# Tuning a nanobody against the lipoprotein carrier LolA

Target, LolA from Spirochaetota: MKISRKAAFLQIILLIIMMLNSDASAFRFDFTTVSDIVDNIKKRFSKIDSYQANFTIVSEKMGKTKQQTGIIRYKADNKLSIEFTQPYGQKIVSNGRMMWIYIPSMNVVAEQDLNPDSGIFSPGTKSGLNWLFSKYHYRFDSKDQPAAQEDGTKEYTLFLKQKESRRGFRKLKLWVTEKYFIVRARGETTSGKTIDITFSNLKIDAGLSNSMFKFDIPARARVIKNPMIAEE

Starting nanobody (VHH): QVKLQESGGGLVQPGESLTLSCAVSVRTLRIILIGWYRQAPGKQREMVASIYDDGLLVYLDSVKGRFTVSRDNTKNTVKLQMNSLKPEDTAIYYCNAILRSRYVSDTYWGQGTQVTVSS

The predicted pose of the binder on its target:
């Protein structure tokens, strides 16, 4: 006879509740682990059909800083649109099978296949999020989590360290709200560049059309095919 | 209702100084990033100077060493000290802030203040 894991789990939960009701008034129980937060981030994202947000990117290398701004749009599964307002006209578009990176100042389009075996994923999508957490060790950034802010709200701060020394971000910090939204990310690349991304004006399930995730290559643009190489 | 109110713009001669100020109307939202953008006629809006909640400062390369952004938390304001002004600094200057509510962040813009450096 098989013992149901749910039935045994329920009995354990009921016993804990009975013990807590006898003594719980004296103590707070907080067993939230970093893995629980990561699982909840993934779960939250898996329920989203679409999102749109503004972003602000600040990057620094060797004392030189740049700021970039724009609008990111996502639609399930794995459709992505990033339209820069600074620098104006730059775009990154994915329809889930192909990704285009358009740099109008250079009149160049990078055209990249996103097949699953390539290991190249758009980080603002479900697949990109899953890839991120698969490639990094993660922990809370400090012992006191969620961290209380000046206004009395609480945020989780996660520290991510690359499992293997590869290209990309050597380490990342994520700011995560109590509703499991990533509202800020800060990373350091292996080349020593610091990148800080802040998201704002988040709108969820806004009914984005598929046409927002199409890219028409400009007639005179130079096309570079499959310039990205996945790392193992 | 959140408002960003700029002040301190005006007409100056080359080499002179101005101080712009931006007041944030609410204290119940945390300021994550606040700073200044500018837009000259016929040009794209560009970041001039920004300050993060952890004190990180970001400057446009052409204003580094001449402009200083600072924040006064007691008055809930941000200031831009603009020294050694040049005709190329002529623009409408906008305050911009990212304010964190309980669960999300929102971006806000001021109405702008004119800075004119005569040639």
């Amino acid at each position: 006879m098989k013992i149901s894991r749910k039935a045994a789990f329920l009995q354990i939960i009921l016993l804990i509740i009975m013990m807590l009701n006898s003594d719980a008034s004296a103590f707070r129980f907080d067993f939230t682990t970093v893995s629980d937060i990561v699982d909840n981030i993934k779960k939250r994202f898996s329920k989203i059909d679409s999102y749109q947000a503004n972003f602000t990117i600040v990057s620094e290398k060797m004392g030189k800083t740049k700021q970039q701004t724009g609008i990111i749009r996502y639609k399930a599964d794995n459709k992505l649109s990033i339209e820069f307002t600074q620098p104006y006209g730059q775009k990154i578009v994915s329809n889930g099978r192909m990704m285009w990176i358009y740099i109008p100042s250079m009149n160049v389009v990078a055209e990249q296949d996103l097949n699953p075996d390539s290991g190249i994923f758009s980080p603002g999508t479900k697949s990109g999020l899953n890839w991120l957490f698969s490639k990094y060790h993660y922990r809370f950034d400090s012992k006191d989590q969620p961290a209380a802010q000046e206004d009395g709200t609480k945020e989780y701060t996660l520290f991510l360290k690359q499992k293997e020394s590869r290209r990309g971000f050597r380490k990342l910090k994520l700011w995560v709200t109590e509703k499991y939204f990533i509202v800020r990310a800060r990373g350091e690349t292996t080349s020593g560049k610091t990148i800080d991304i802040t998201f704002s004006n988040l709108k969820i399930d806004a009914g984005l059309s598929n046409s927002m995730f199409k890219f028409d290559i400009p007639a005179r643009a130079r096309v570079i095919k499959n310039p990205m190489i996945a790392e193992e | 209702q959140v408002k960003l109110q700029e002040s301190g713009g005006g007409l100056v001669q080359p080499g002179e100084s101005l101080t712009l100020s931006c007041a944030v109307s609410v204290r119940t939202l945390r300021i994550i990033l606040i700073g200044w953008y500018r837009q000259a006629p016929g040009k794209q809006r560009e970041m001039v100077a920004s300050i993060y909640d952890d004190g990180l400062l970001v400057y446009l390369d052409s204003v580094k060493g001449r402009f200083t952004v600072s924040r006064d938390n007691t008055k809930n304001t941000v200031k831009l000290q603009m020294n050694s002004l040049k005709p190329e600094d002529t623009a409408i200057y906008y305050c911009n802030a990212i304010l964190r509510s309980r669960y999300v962040s929102d971006t806000y813009w001021g109405q702008g203040t004119q800075v004119t450096v005569s040639s």

The site lies across target strands and neighbouring loops. It includes hydrophobic V58 and V183, polar T56, T65, Q67 and S200, acidic E155 and E178, and basic R184 and R186.

All structures and outcomes here are computed predictions, plausible but unverified by measurement. Numbering is sequential along each chain rather than by an antibody scheme, and every change is in the binder.

## 1. R100→N

R100 in CDR3 forms a salt bridge with target E155. Does asparagine here damage binding?

It does: predicted binding suffers. N100 only grazes target D151 and E155, probably being too short, as well as uncharged, to replace arginine. A new contact between binder V104 and target F181 does not compensate, and R100 stays.

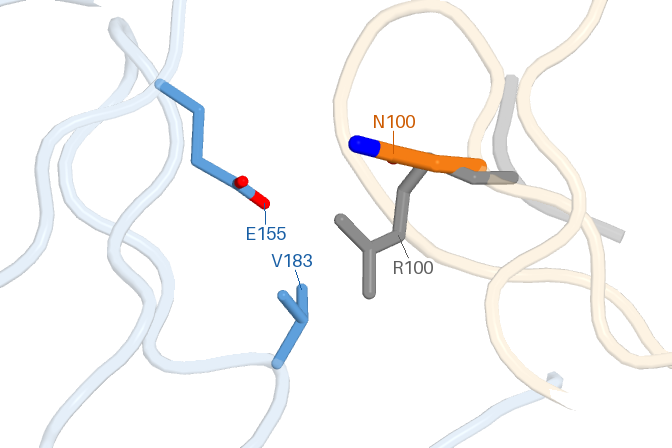
R100→N beside target E155 and V183, with the old side chain gray, the new one orange and target residues blue. Only one of the repeated predictions is pictured each time, with dashes for its possible hydrogen bonds; the description keeps to bonds found in a majority of the models.

## 2. S105→I

S105 in CDR3 rests against target S200 and shares a backbone hydrogen bond with target N201. Does isoleucine compromise recognition?

No, predicted recognition improves, making this the best design so far. I105 keeps both contacts and reaches target V183 and T198, which may suit a larger hydrophobic side chain. Contacts also shift elsewhere: binder L56 meets target V58, while binder I98 leaves target T198.

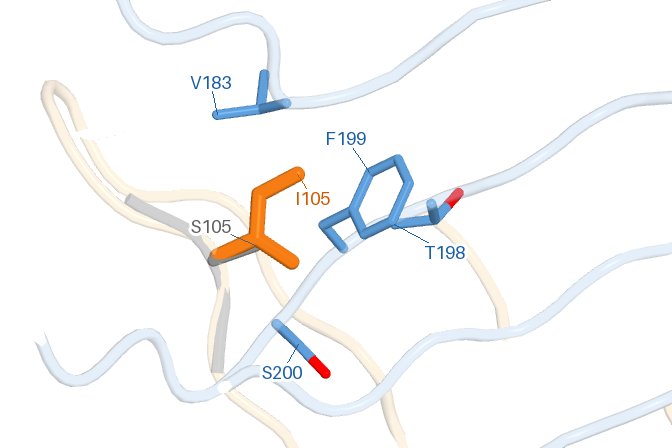
S105→I with target V183, T198, F199 and S200.

## 3. R102→K

In the best design so far, CDR3 residue R102 pairs with target E178. Is lysine enhancing, neutral or detrimental to affinity?

It is detrimental in the model, so R102 stays. K102 lies against target T153 without the salt bridge. Positive charge alone seems insufficient, and arginine's reach and broad guanidinium group may matter.

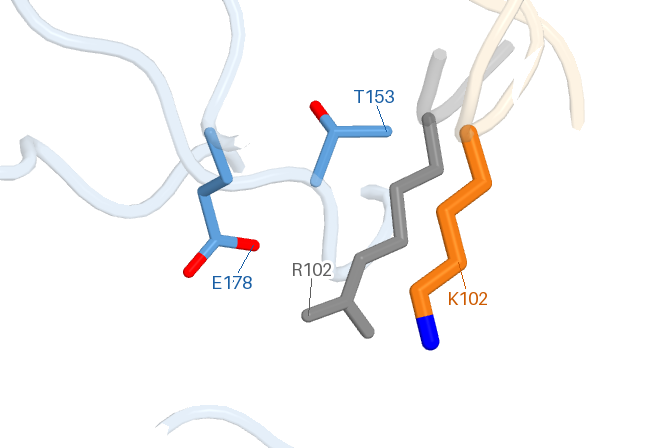
R102→K with target T153 and E178.

## 4. Y52→F

Y52 in CDR2 contacts target V58 and Q67, hydrogen bonding to the latter. Does phenylalanine tend to improve or spoil binding?

It is predicted to spoil it badly, and Y52 stays. The model cannot place this variant reliably, so its contacts are unknown. Phenylalanine lacks the hydroxyl, and a bulky ring may fit poorly here without that hydrogen bond.

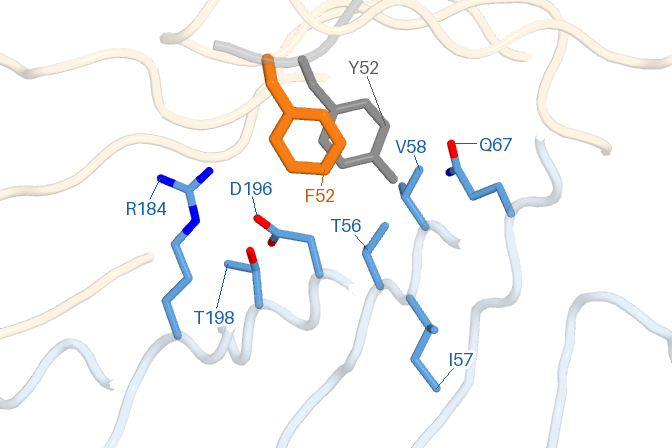
Y52→F among target residues including V58, Q67, R184 and D196.

## 5. R100→Q

Binder R100 still bridges to target E155. Does glutamine weaken binding?

Yes, predicted binding falls sharply, and the change is dropped. No dependable bound arrangement emerges. Glutamine is longer than asparagine but also neutral, so both results suggest a need for arginine's charge.

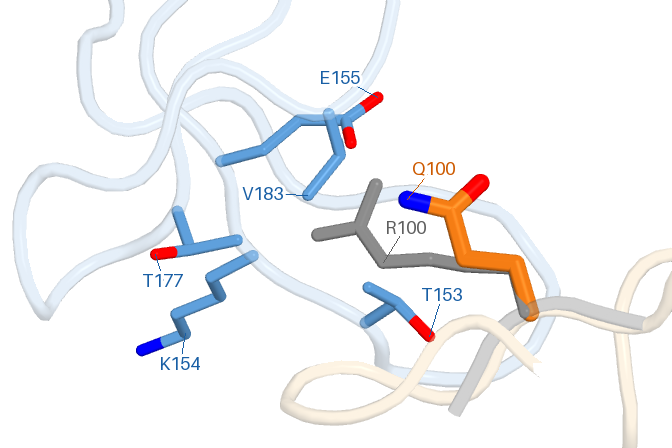
R100→Q laid onto the earlier design's pose, near target T153, E155 and V183.

## 6. V58→N

The binder's V58, in CDR2, sits against target T65 and K66. Is binding preserved, improved or reduced with asparagine?

Predicted binding is greatly reduced, so valine stays. The variant's placement is uncertain, but a polar amide plausibly substitutes poorly for a branched hydrocarbon against this strand.

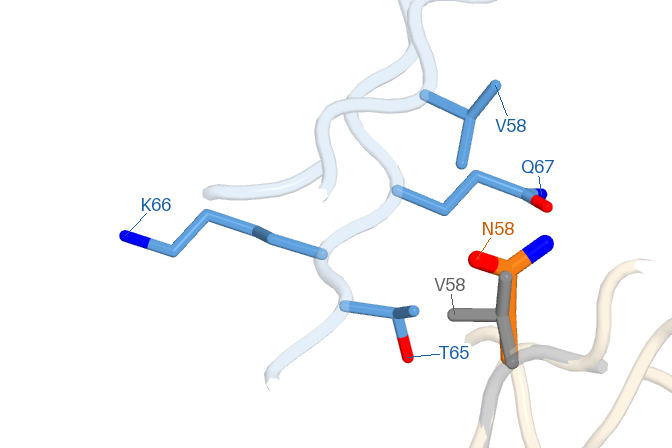
V58→N laid onto the earlier design's pose, with target V58, T65, K66 and Q67.

## 7. D106→N

D106 in CDR3 only brushes target S200 and N201. Does asparagine damage binding?

It doesn't: modelled binding improves, and this becomes the best design so far. N106 touches the same residues just as lightly, so contacts do not explain the gain. Removing a negative charge may help.

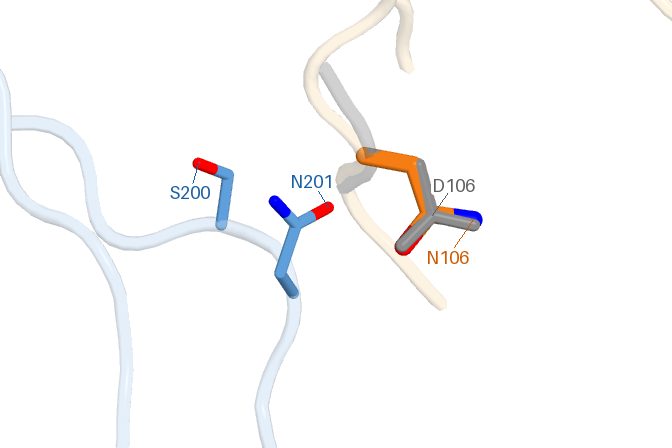
D106→N with target S200 and N201.

## 8. L33→I

L33 in CDR1 now makes only glancing contact with target T56 and Q67. Does isoleucine compromise recognition?

No, recognition is predicted to improve, and the change is carried forward. I33 settles against target T56, perhaps because branching nearer the backbone fits better. The gain comes although binder I32, V58 and I98 lose contact with target T198, K66 and T56, respectively.

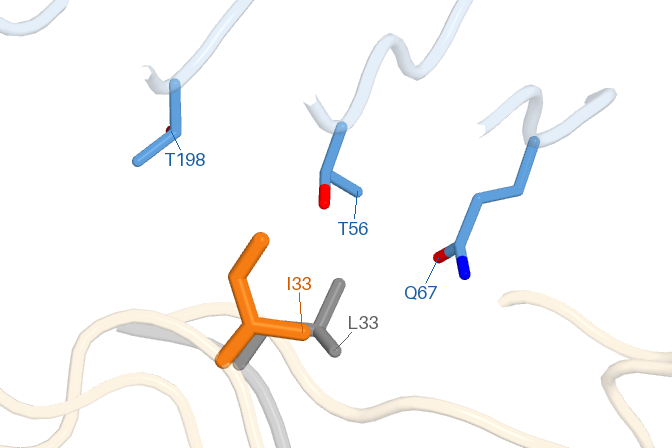
L33→I with target T56, Q67 and T198.

## 9. R102→D

Binder R102 forms its salt bridge with target E178. Is reversing the charge enhancing, neutral or detrimental?

It is strongly detrimental to predicted affinity, so R102 stays. D102 loses the bridge and scarcely reaches target T153, although binder R30 gains a hydrogen bond to target Q149. Repulsion from target E178 may explain why aspartate costs more than lysine.

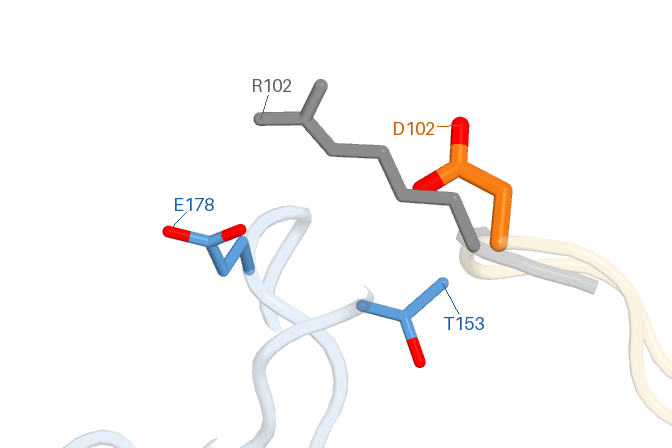
R102→D with target T153 and E178.

## 10. Y52→L/I105→S

Binder Y52 touches target V58 and hydrogen bonds to target Q67. Binder I105 contacts target V183, T198 and S200, with a backbone bond to N201. Does pairing leucine at 52 with the original serine at 105 tend to improve or spoil binding?

The pair is predicted to improve it, and both changes enter the best design so far. L52 lies against target V58 and D196, without the Q67 bond. S105 keeps only the S200 contact and the backbone bond.

Elsewhere, binder L56 trades target V58 for T65, binder L57 gains a backbone hydrogen bond to T65, and binder R30 bonds to target Q149. CDR2 may seat better, but neither change is tested alone in this background, so neither can take the credit.

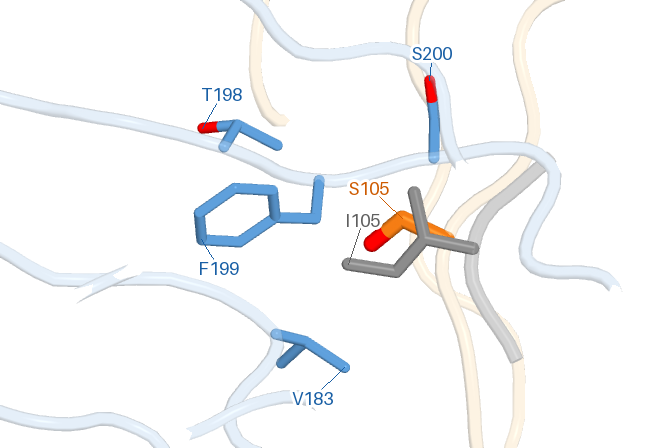
I105→S with target V183, T198, F199 and S200.

## 11. T28→N

T28 in CDR1 just skims target D151. Does asparagine weaken binding?

No, predicted binding looks about the same, and T28 stays. N28 is equally marginal, suggesting that this position contributes little.

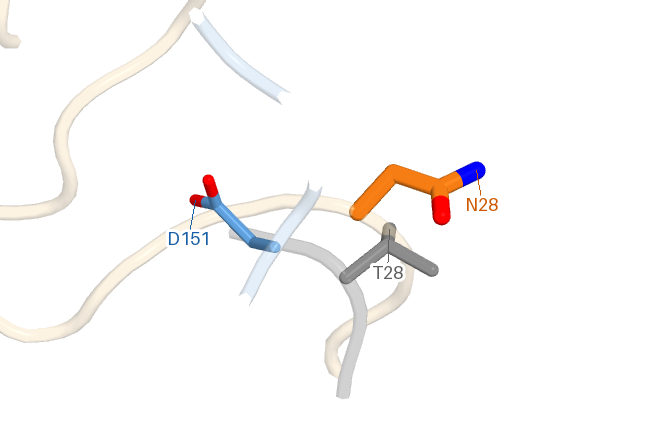
T28→N with target D151.

## 12. N106→S

Binder N106 lightly touches target S200 and N201. Is binding preserved, improved or reduced with serine?

It is roughly preserved in the model, and N106 stays. S106 makes the same faint contacts. This fits the idea that losing aspartate's charge matters more than gaining a particular side chain.

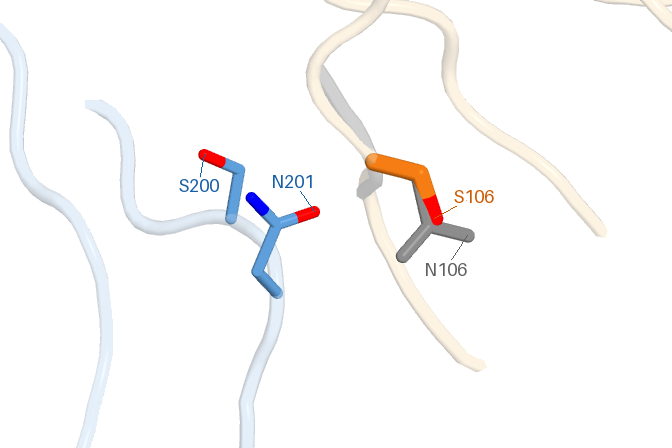
N106→S with target S200 and N201.

## 13. L52→K

Binder L52 rests against target V58 and D196. Does lysine damage binding?

It doesn't: predicted binding is about level, and L52 stays. K52 keeps both contacts and adds a salt bridge to target D196, but sits near positive target R184 and R186. Attraction and repulsion may cancel.

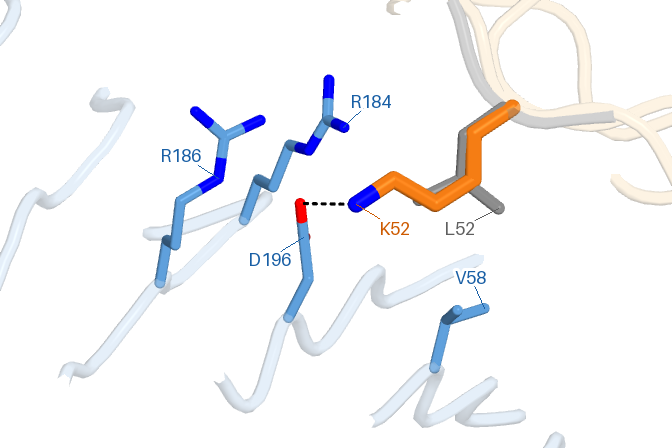
L52→K with target V58, R184, R186 and D196.

## 14. V58→P

Binder V58 contacts target T65 and K66. Does proline compromise recognition?

Yes, predicted recognition is severely compromised, so valine stays. P58 meets target V58 instead, binder L56 loses target T65, and binder D54 comes near the like-charged target D196. Proline's constrained backbone may distort CDR2.

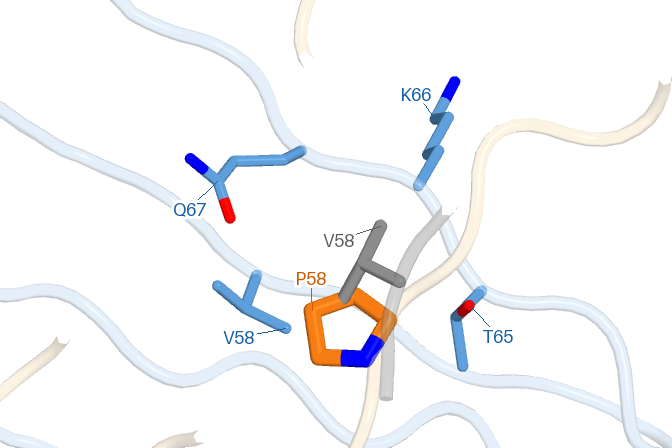
V58→P with target V58, T65, K66 and Q67.

## 15. T107→Y

T107 in CDR3 hydrogen bonds to target S200 and has a backbone bond to target N201. Is tyrosine enhancing, neutral or detrimental?

Its computed effect is detrimental, and T107 stays. Y107 keeps the backbone bond but loses the S200 bond, probably because its hydroxyl lies too far out. New contacts from binder I98 to target T56 and binder Y103 to target F181 do not make up for it.

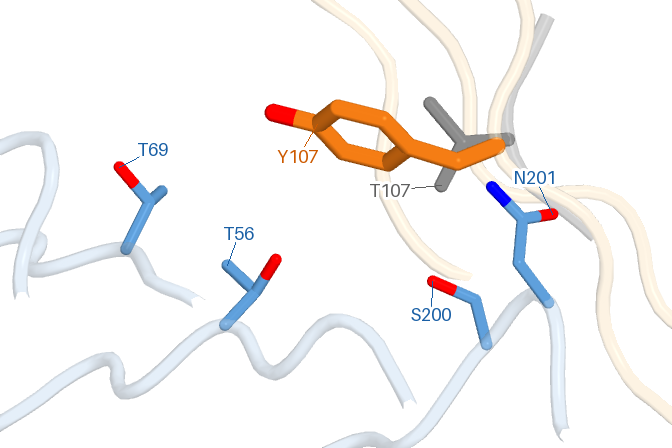
T107→Y with target T56, T69, S200 and N201.

## 16. V58→I

Binder V58 still lies along target T65 and K66. Does isoleucine tend to improve or spoil binding?

It seems to do neither in the prediction, so valine stays. I58 keeps both contacts and adds target V58 and Q67. A branched hydrophobic residue appears sufficient, with no clear benefit from extra bulk.

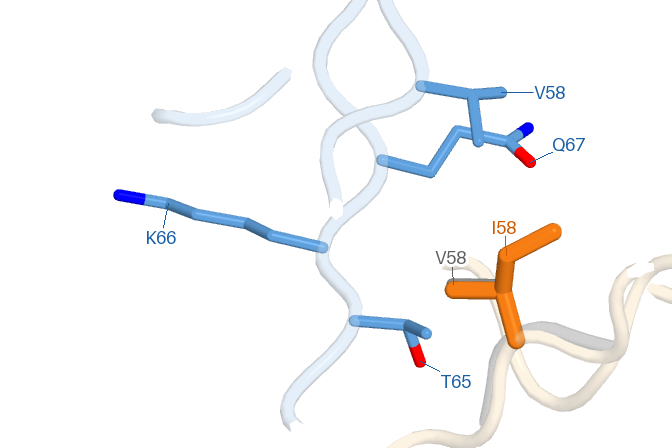
V58→I with target V58, T65, K66 and Q67.

## The resulting design and what LolA wants

Variant 10 is the best overall, with predicted binding far better than the start. It carries L33→I/Y52→L/D106→N, with position 105 back to serine.

Final sequence: QVKLQESGGGLVQPGESLTLSCAVSVRTLRIIIIGWYRQAPGKQREMVASILDDGLLVYLDSVKGRFTVSRDNTKNTVKLQMNSLKPEDTAIYYCNAILRSRYVSNTYWGQGTQVTVSS

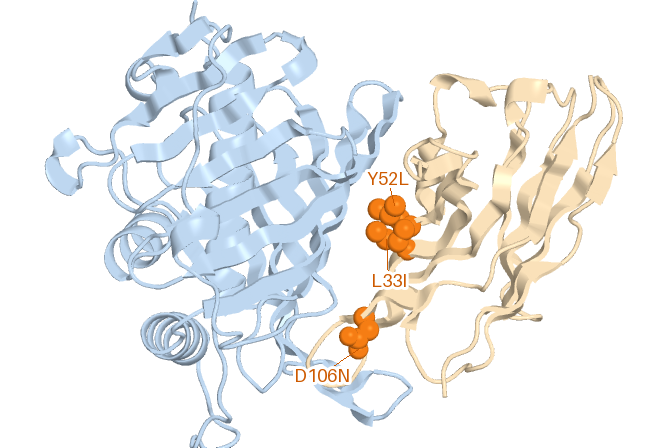
The final complex, with the target pale blue, the binder pale orange and side chains that differ from the start as orange spheres.

In CDR3, the predictions favor arginines at 100 and 102, facing target E155 and E178, threonine at 107 for its bond to target S200, and a neutral polar residue at 106. Binder position 105 pairs its backbone with target N201 as either serine or isoleucine.

They also favor branched hydrophobic side chains in the other loops: isoleucine at 33 against target T56, and valine or isoleucine at 58 against target T65 and K66. At binder position 52, leucine and lysine serve about equally alongside S105. Modelled salt bridges from binder R30, D53 and D54 to target E155, R184 and R186, respectively, also span the interface, though no variant tests them.

The predictions argue against replacing either CDR3 arginine, and against phenylalanine at 52, asparagine or proline at 58, and tyrosine at 107.